# Shaping a minibinder against a But2 C-terminal domain protein

The target is Ubiquitin 3 binding protein But2 C-terminal domain-containing protein, from Ajellomycetaceae.

Target sequence: MHFLQATAFLLAALSLQSVSAIPARNPDRTPAECPNTRSSCKPGESGVLRVPEMRTISHGKLSPKIGHNIILGKVGERNYDQQMTFHLPQGAKKCSIMWDQGEKREFIVKSSGLVKIFPTEAGAGSIGTADFTNWPQVEGDHSHLVTTVDCEEKMSFNLSLVNDGSVKMRQDATNGWYIEYSY

Starting minibinder: MEELKEPVSIVLFDPETRRSVSFEASVEEVLARLASAKFLIARIRLGGFMIEVFRDGRLSARSPSGERIEARANPELIRELLAEARRRER

Folding the sequences together gives this model.
Amino acid sequence: MHFLQATAFLLAALSLQSVSAIPARNPDRTPAECPNTRSSCKPGESGVLRVPEMRTISHGKLSPKIGHNIILGKVGERNYDQQMTFHLPQGAKKCSIMWDQGEKREFIVKSSGLVKIFPTEAGAGSIGTADFTNWPQVEGDHSHLVTTVDCEEKMSFNLSLVNDGSVKMRQDATNGWYIEYSY
Amino acid sequence: MEELKEPVSIVLFDPETRRSVSFEASVEEVLARLASAKFLIARIRLGGFMIEVFRDGRLSARSPSGERIEARANPELIRELLAEARRRER
Repeated sequence: MHFLQATAFLLAALSLQSVSAIPARNPDRTPAECPNTRSSCKPGESGVLRVPEMRTISHGKLSPKIGHNIILGKVGERNYDQQMTFHLPQGAKKCSIMWDQGEKREFIVKSSGLVKIFPTEAGAGSIGTADFTNWPQVEGDHSHLVTTVDCEEKMSFNLSLVNDGSVKMRQDATNGWYIEYSY
Repeated sequence: MEELKEPVSIVLFDPETRRSVSFEASVEEVLARLASAKFLIARIRLGGFMIEVFRDGRLSARSPSGERIEARANPELIRELLAEARRRER
């Protein structure tokens, strides 16, 4: 009835499909220039968007201030959540939500770094998890696939710690959240 | 009859690609994946409870209160640890 073995193979294959060079990823973080009719945006091409906009959620309210760092906390029933926002190029179809840790660990996790990712729609269930808790025996830079969703030109996700703890991470070209997208 | 629907989260870290994959599954699906998949570390989460299984067969488990178990991995131990984690969530 269920094909668990096939599921494992498909997941492994999907994790390998999104490697590409990033044209023109300058410090200004310009989106890929991929108009709907240009040959540079061929089916099967992909790109990467890093350093999403981060806004703190406190008492159910989004802060008007846009930051760039991951800052999540939970103490009992008090949560310090964030909303992250990516601006995708027009026409992107598949979006893999990822996070990276650069070779040199430059972030702080206390107790638990298990994060749930939610759509911003009220009452929506989690679409995946990211575990920032220390990864022993993994040397060098590494990345983590959270989930793959259909792209939209503007994508926002709410982020919340599952357990008491905190995560603080500076986001840059090698650390933090990013999206791998393909057409 | 009401059934527990709390998913078990699993992350498999692939040393060749230096990437992990995360998904939610039943306990038995997790055990099947651990028996068949290649990984450097598999990390299993239920609530605040964490079980790590290493390629060399070691298991390290940690509760939200910081209790720790180090052992050789086997399916029965993993089932018992996850059953205990479920009990503590209630």

Every structure and binding effect described here is computed, and none has been measured.

## The binder's sheet and the target's D131–L145 stretch

The predicted affinity of the E29R + E52T variant comes out far behind the starting design's. The binder's E52 rests against the target's P136, while E29, on the first helix, has no lasting contact. The variant cannot be placed reliably, and the cause is unclear.

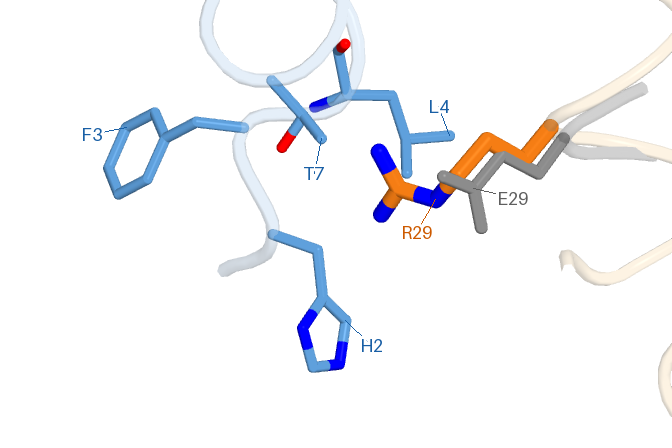
E29R overlaid on the earlier pose near target F3, L4 and T7, with the old side chain gray, the new one orange and target residues blue. Throughout, dashed lines are the polar contacts of just the one model drawn; only those that persist from model to model count as bonds in the text.

Modelled binding after S20F + R43W is much weaker, with no dependable pose. The binder's S20 pairs its backbone with target S143 and L145 and hydrogen-bonds to H144. Its R43 forms a salt bridge with target D131 and hydrogen-bonds to the backbone of T133 and N134. Bulky aromatics may disturb either site.

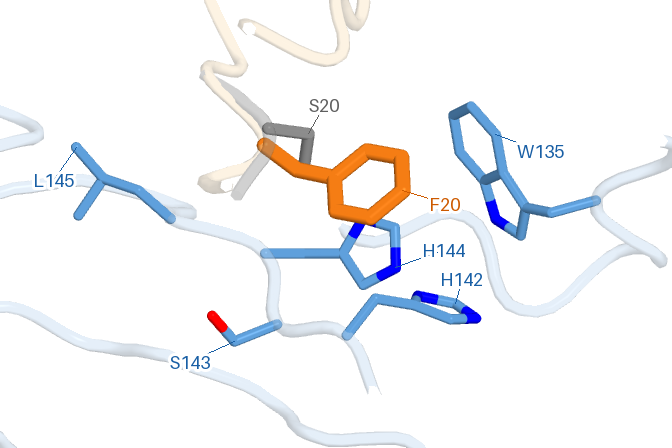
S20F overlaid on the earlier pose, with target S143, H144 and L145.

With R43Y alone, the binder is predicted to bind far worse, and its placement is uncertain. Tyrosine could plausibly lie against the target's W135 as arginine does, but it lacks the charge for D131 and arginine's array of hydrogen-bond donors.

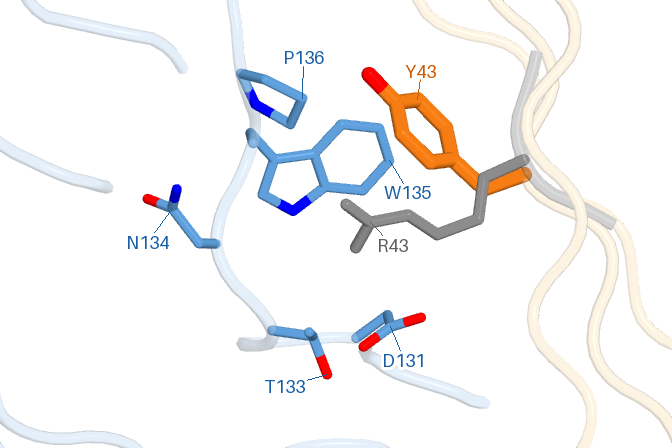
R43Y overlaid on the earlier pose, with target D131, N134 and W135.

The S20V + E52M variant falls far behind in computed affinity and finds no convincing pose. Valine suits a strand but has no hydroxyl for the target's H144. That loss may matter, though the swap beside target P136 could also be responsible.

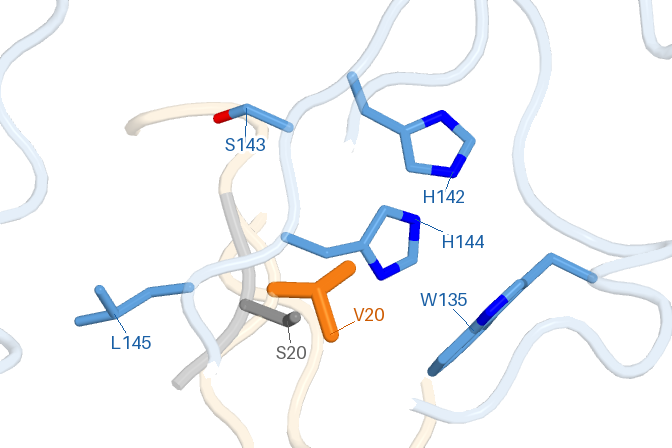
S20V with target S143, H144 and L145.

Predicted binding after F13W + T17I + R18N + F23Y is much weaker, and the arrangement is unresolved. The binder's F13 nestles against target V138, H142 and H144, and its R18 reaches the backbone of target E139 and D141. T17 and F23 have no steady partners, so a crowded tryptophan or a short asparagine is the likelier cause.

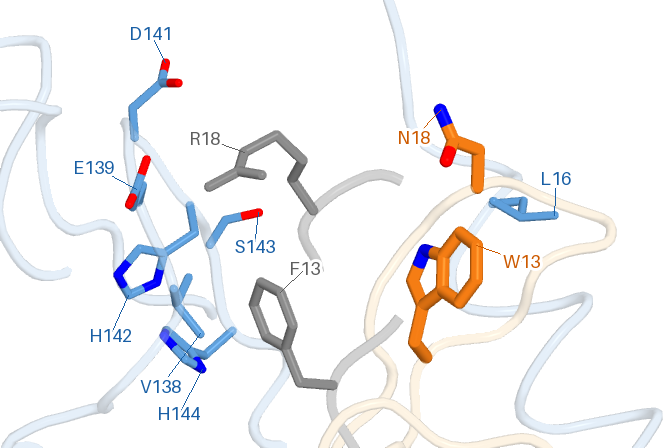
R18N and F13W overlaid on the earlier pose, with target V138, E139, D141 and H142.

As for V21Y + I41V, the binder is expected to bind better, and this becomes the working design. Both positions keep their target partners, L145 for Y21 and W135 for V41. The pose shifts, bringing binder L40 against target V138, while F13 leaves target H144 and S22 loses its hydrogen bond to target T129. The gain may reflect this reseating, but neither substitution can be credited alone.

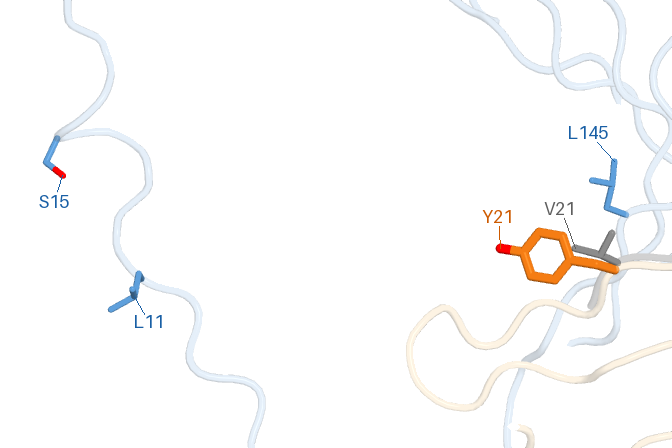
V21Y with target L11, S15 and L145.

## Around the target's L114 and T129

Set against the working design, R18Y + R45L + G48P + R55F comes out far behind in predicted affinity, with no trustworthy pose. Besides removing R18, it takes away binder R45, which touches target L114, salt-bridges D131 and hydrogen-bonds to T133. Proline also lacks the backbone NH with which G48 may bond to target N163. R55 has no regular contact, leaving several stronger suspects.

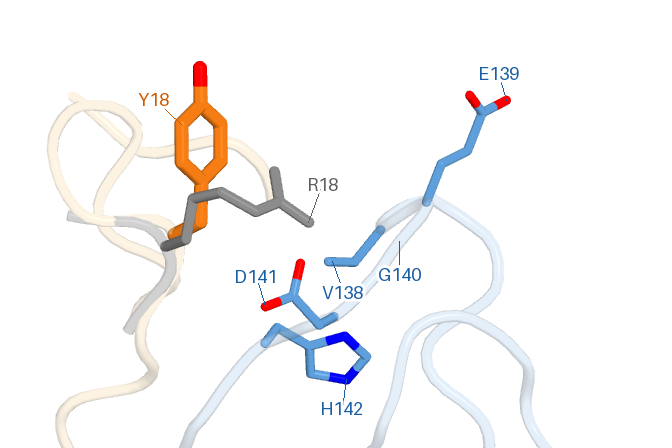
R18Y overlaid on the earlier pose, with target E139, G140 and D141.

Computed binding after S9W + L40M + F54M + R86L is much stronger, and all four are carried forward. Where binder S9 only grazes target T129, tryptophan spreads across L114, T129, A130 and D131. M40 and M54 keep their predecessors' contacts with target V138 and Q137, L86 stays off the interface, and Y21 leaves target L145 as the pose shifts. The broad indole ring is the likeliest source of the gain, though it is not tested alone.

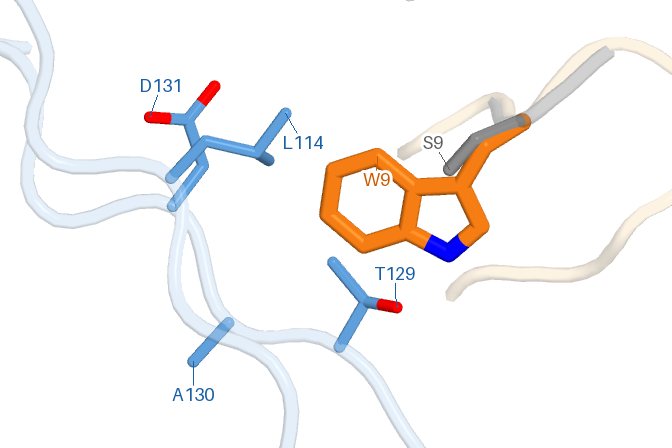
S9W with target L114, T129, A130 and D131, the old binder overlaid on the new pose.

## The charged contacts

With F13L + R19D + R55K + E67F, the binder ends up binding far worse in the prediction and has no settled position. Its R19 lies against target M98 and S143 and salt-bridges E180, which aspartate would probably repel. Leucine also gives up F13's ring beside the target's histidines. Binder positions 55 and 67 have no persistent contacts to lose.

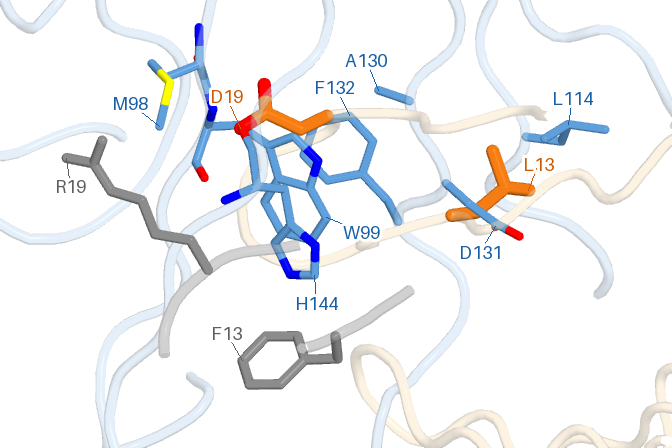
R19D and F13L overlaid on the earlier pose, with target M98 and H144.

The predicted affinity of R18N alone comes out far behind, without a reliable pose. Asparagine could still pair its backbone with target S143, but is probably too short to reach the backbone of E139 and D141. Losing arginine's long, charged side chain could also explain the earlier results with asparagine and tyrosine here.

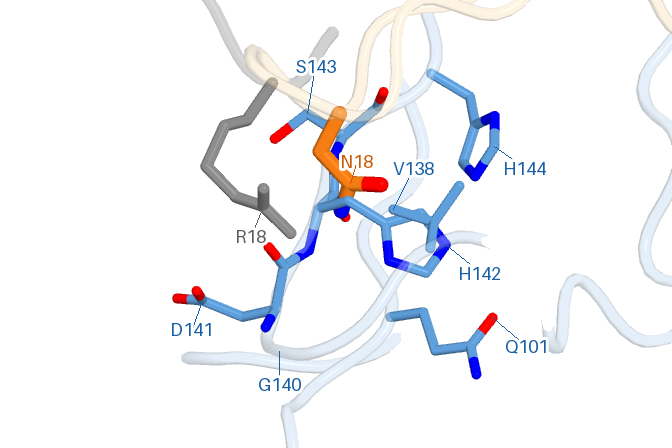
R18N overlaid on the earlier pose, with target D141, H142 and S143.

Binding after L34F + R45F + A73D + L81A is modelled as much weaker, and the placement is doubtful. Only binder R45 has steady target contacts. Phenylalanine might cover target L114 but cannot replace the bonds to D131 and T133. The other substitutions could unsettle the binder's own fold.

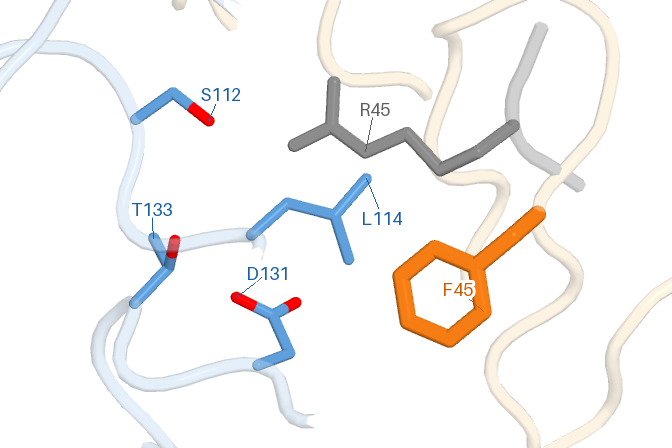
R45F with target L114, D131 and T133.

As for F49M + E52H, the binder is predicted to bind worse. Its E52, by now hydrogen-bonded to target Q137, becomes a histidine that merely leans on that residue, while position 49 stays out of contact. In the shifted pose, binder F13 gains target W135 and W9 loses target A130. Either substitution could be behind the decline.

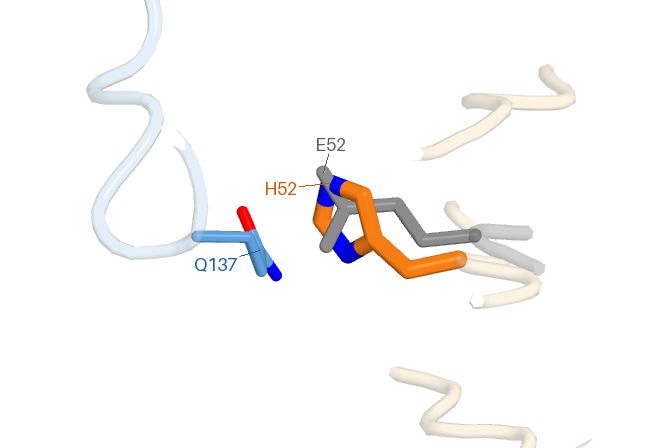
E52H with target Q137.

R45E comes out far behind in computed affinity, with no credible pose. It puts a negative charge where arginine pairs with the target's D131. Together with the leucine and phenylalanine variants, this suggests that the site needs a positive hydrogen-bond donor.

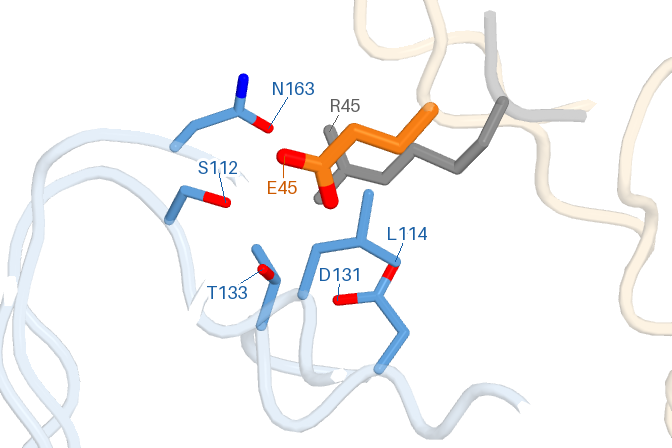
R45E overlaid on the earlier pose, with target L114, D131 and T133.

Predicted binding after R43E + E52T is much weaker. Binder E43 sits against the like-charged target D131, without arginine's hydrogen bonds, and T52 loses touch with target Q137. The binder shifts: Y21 regains target L145, but W9 slips off target L114, A130 and D131. Repulsion is a plausible cause, although the two substitutions are not separated.

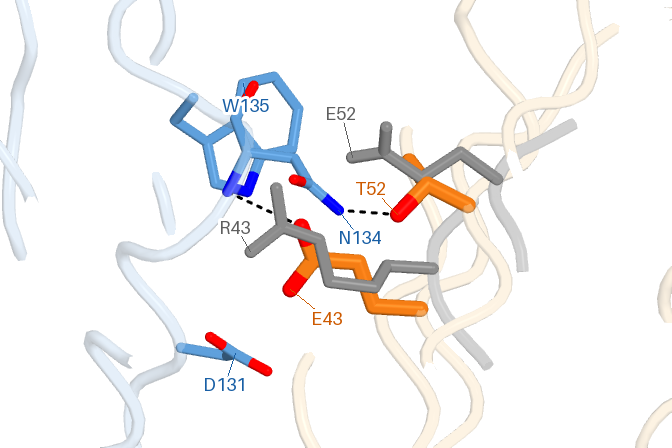
R43E and E52T with target D131, N134 and W135, the old binder overlaid on the new pose.

## The binder's fourth strand

With E52N, the binder is expected to bind better, and the substitution joins the working design. Asparagine only brushes target Q137, giving up glutamate's hydrogen bond, but the pose shifts and binder R62 bonds to the backbone of target S111. The benefit may be indirect. Neutral charge alone is not an established explanation, since variants carrying threonine, methionine or histidine here fare worse, albeit alongside other changes.

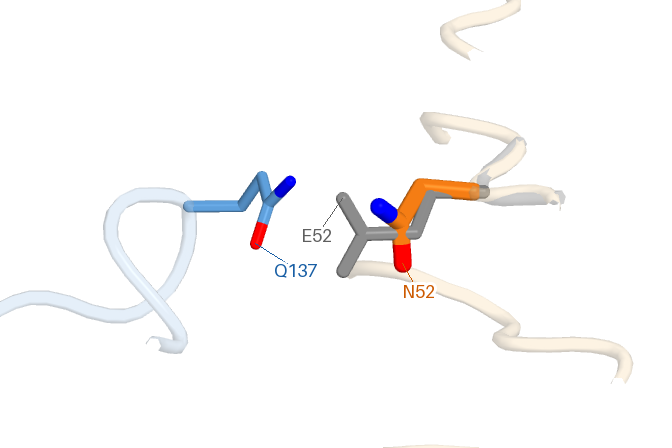
E52N with target Q137, the old binder overlaid on the new pose.

The modelled affinity of M50S comes out far behind. Methionine rests on target T133, whereas the short serine makes no lasting contact. As the binder moves, Y21 recovers target L145, but W9 loses target D131 and R62 loses target S111. M50 appears to help seat the wider interface.

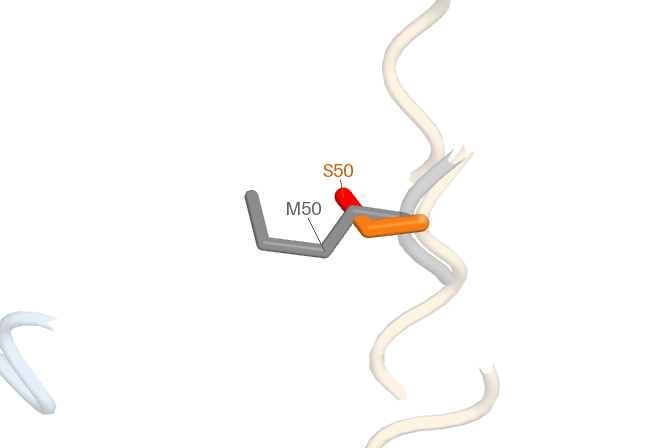
M50S with the old binder overlaid on the new pose and no target residue close enough to draw.

## The whole interface

The best design carries S9W + V21Y + L40M + I41V + E52N + F54M + R86L. It is predicted to bind far better than the start, with a confidently modelled interface.

Final minibinder: MEELKEPVWIVLFDPETRRSYSFEASVEEVLARLASAKFMVARIRLGGFMINVMRDGRLSARSPSGERIEARANPELIRELLAEALRRER

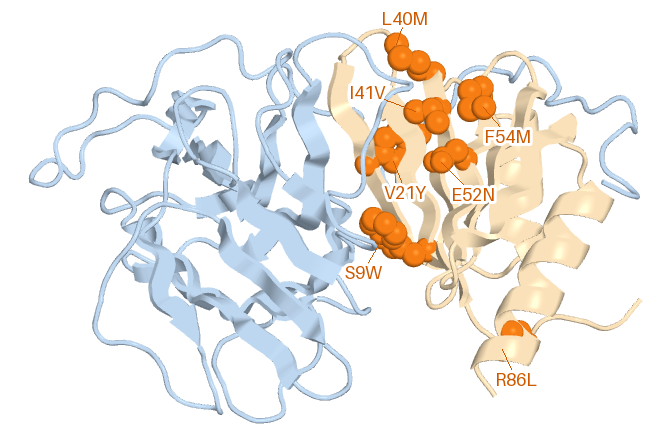
The final complex, with the target pale blue, the binder pale orange and side chains that differ from the start as orange spheres.

The predictions favor a binder that pairs a strand with the target's S143 and L145 and anchors it with arginines. Binder R43 and R45 flank target D131, and R18 reaches the backbone of the target's E139–D141 loop. Replacing any of these alone sharply weakens predicted binding. Binder R19 against target E180, and the small hydroxyl of S20 against target H144, also look worth keeping, though they are only changed in combinations.

Around these anchors, the models favor broad nonpolar coverage: binder W9 over target L114 and T129–D131, F13 against target V138, H142 and H144, and valines at binder positions 11 and 41 against target W135. Binder M40, M50 and M54 meet target V138, T133 and Q137 respectively, with the clearest evidence for M50. Asparagine is the best residue tried at binder position 52, in a pose that lets R62 reach target S111.

On these predictions, avoid acidic side chains facing the target's D131 or E180, aromatic or short replacements for the anchoring arginines, and trimming the binder's M50 to serine.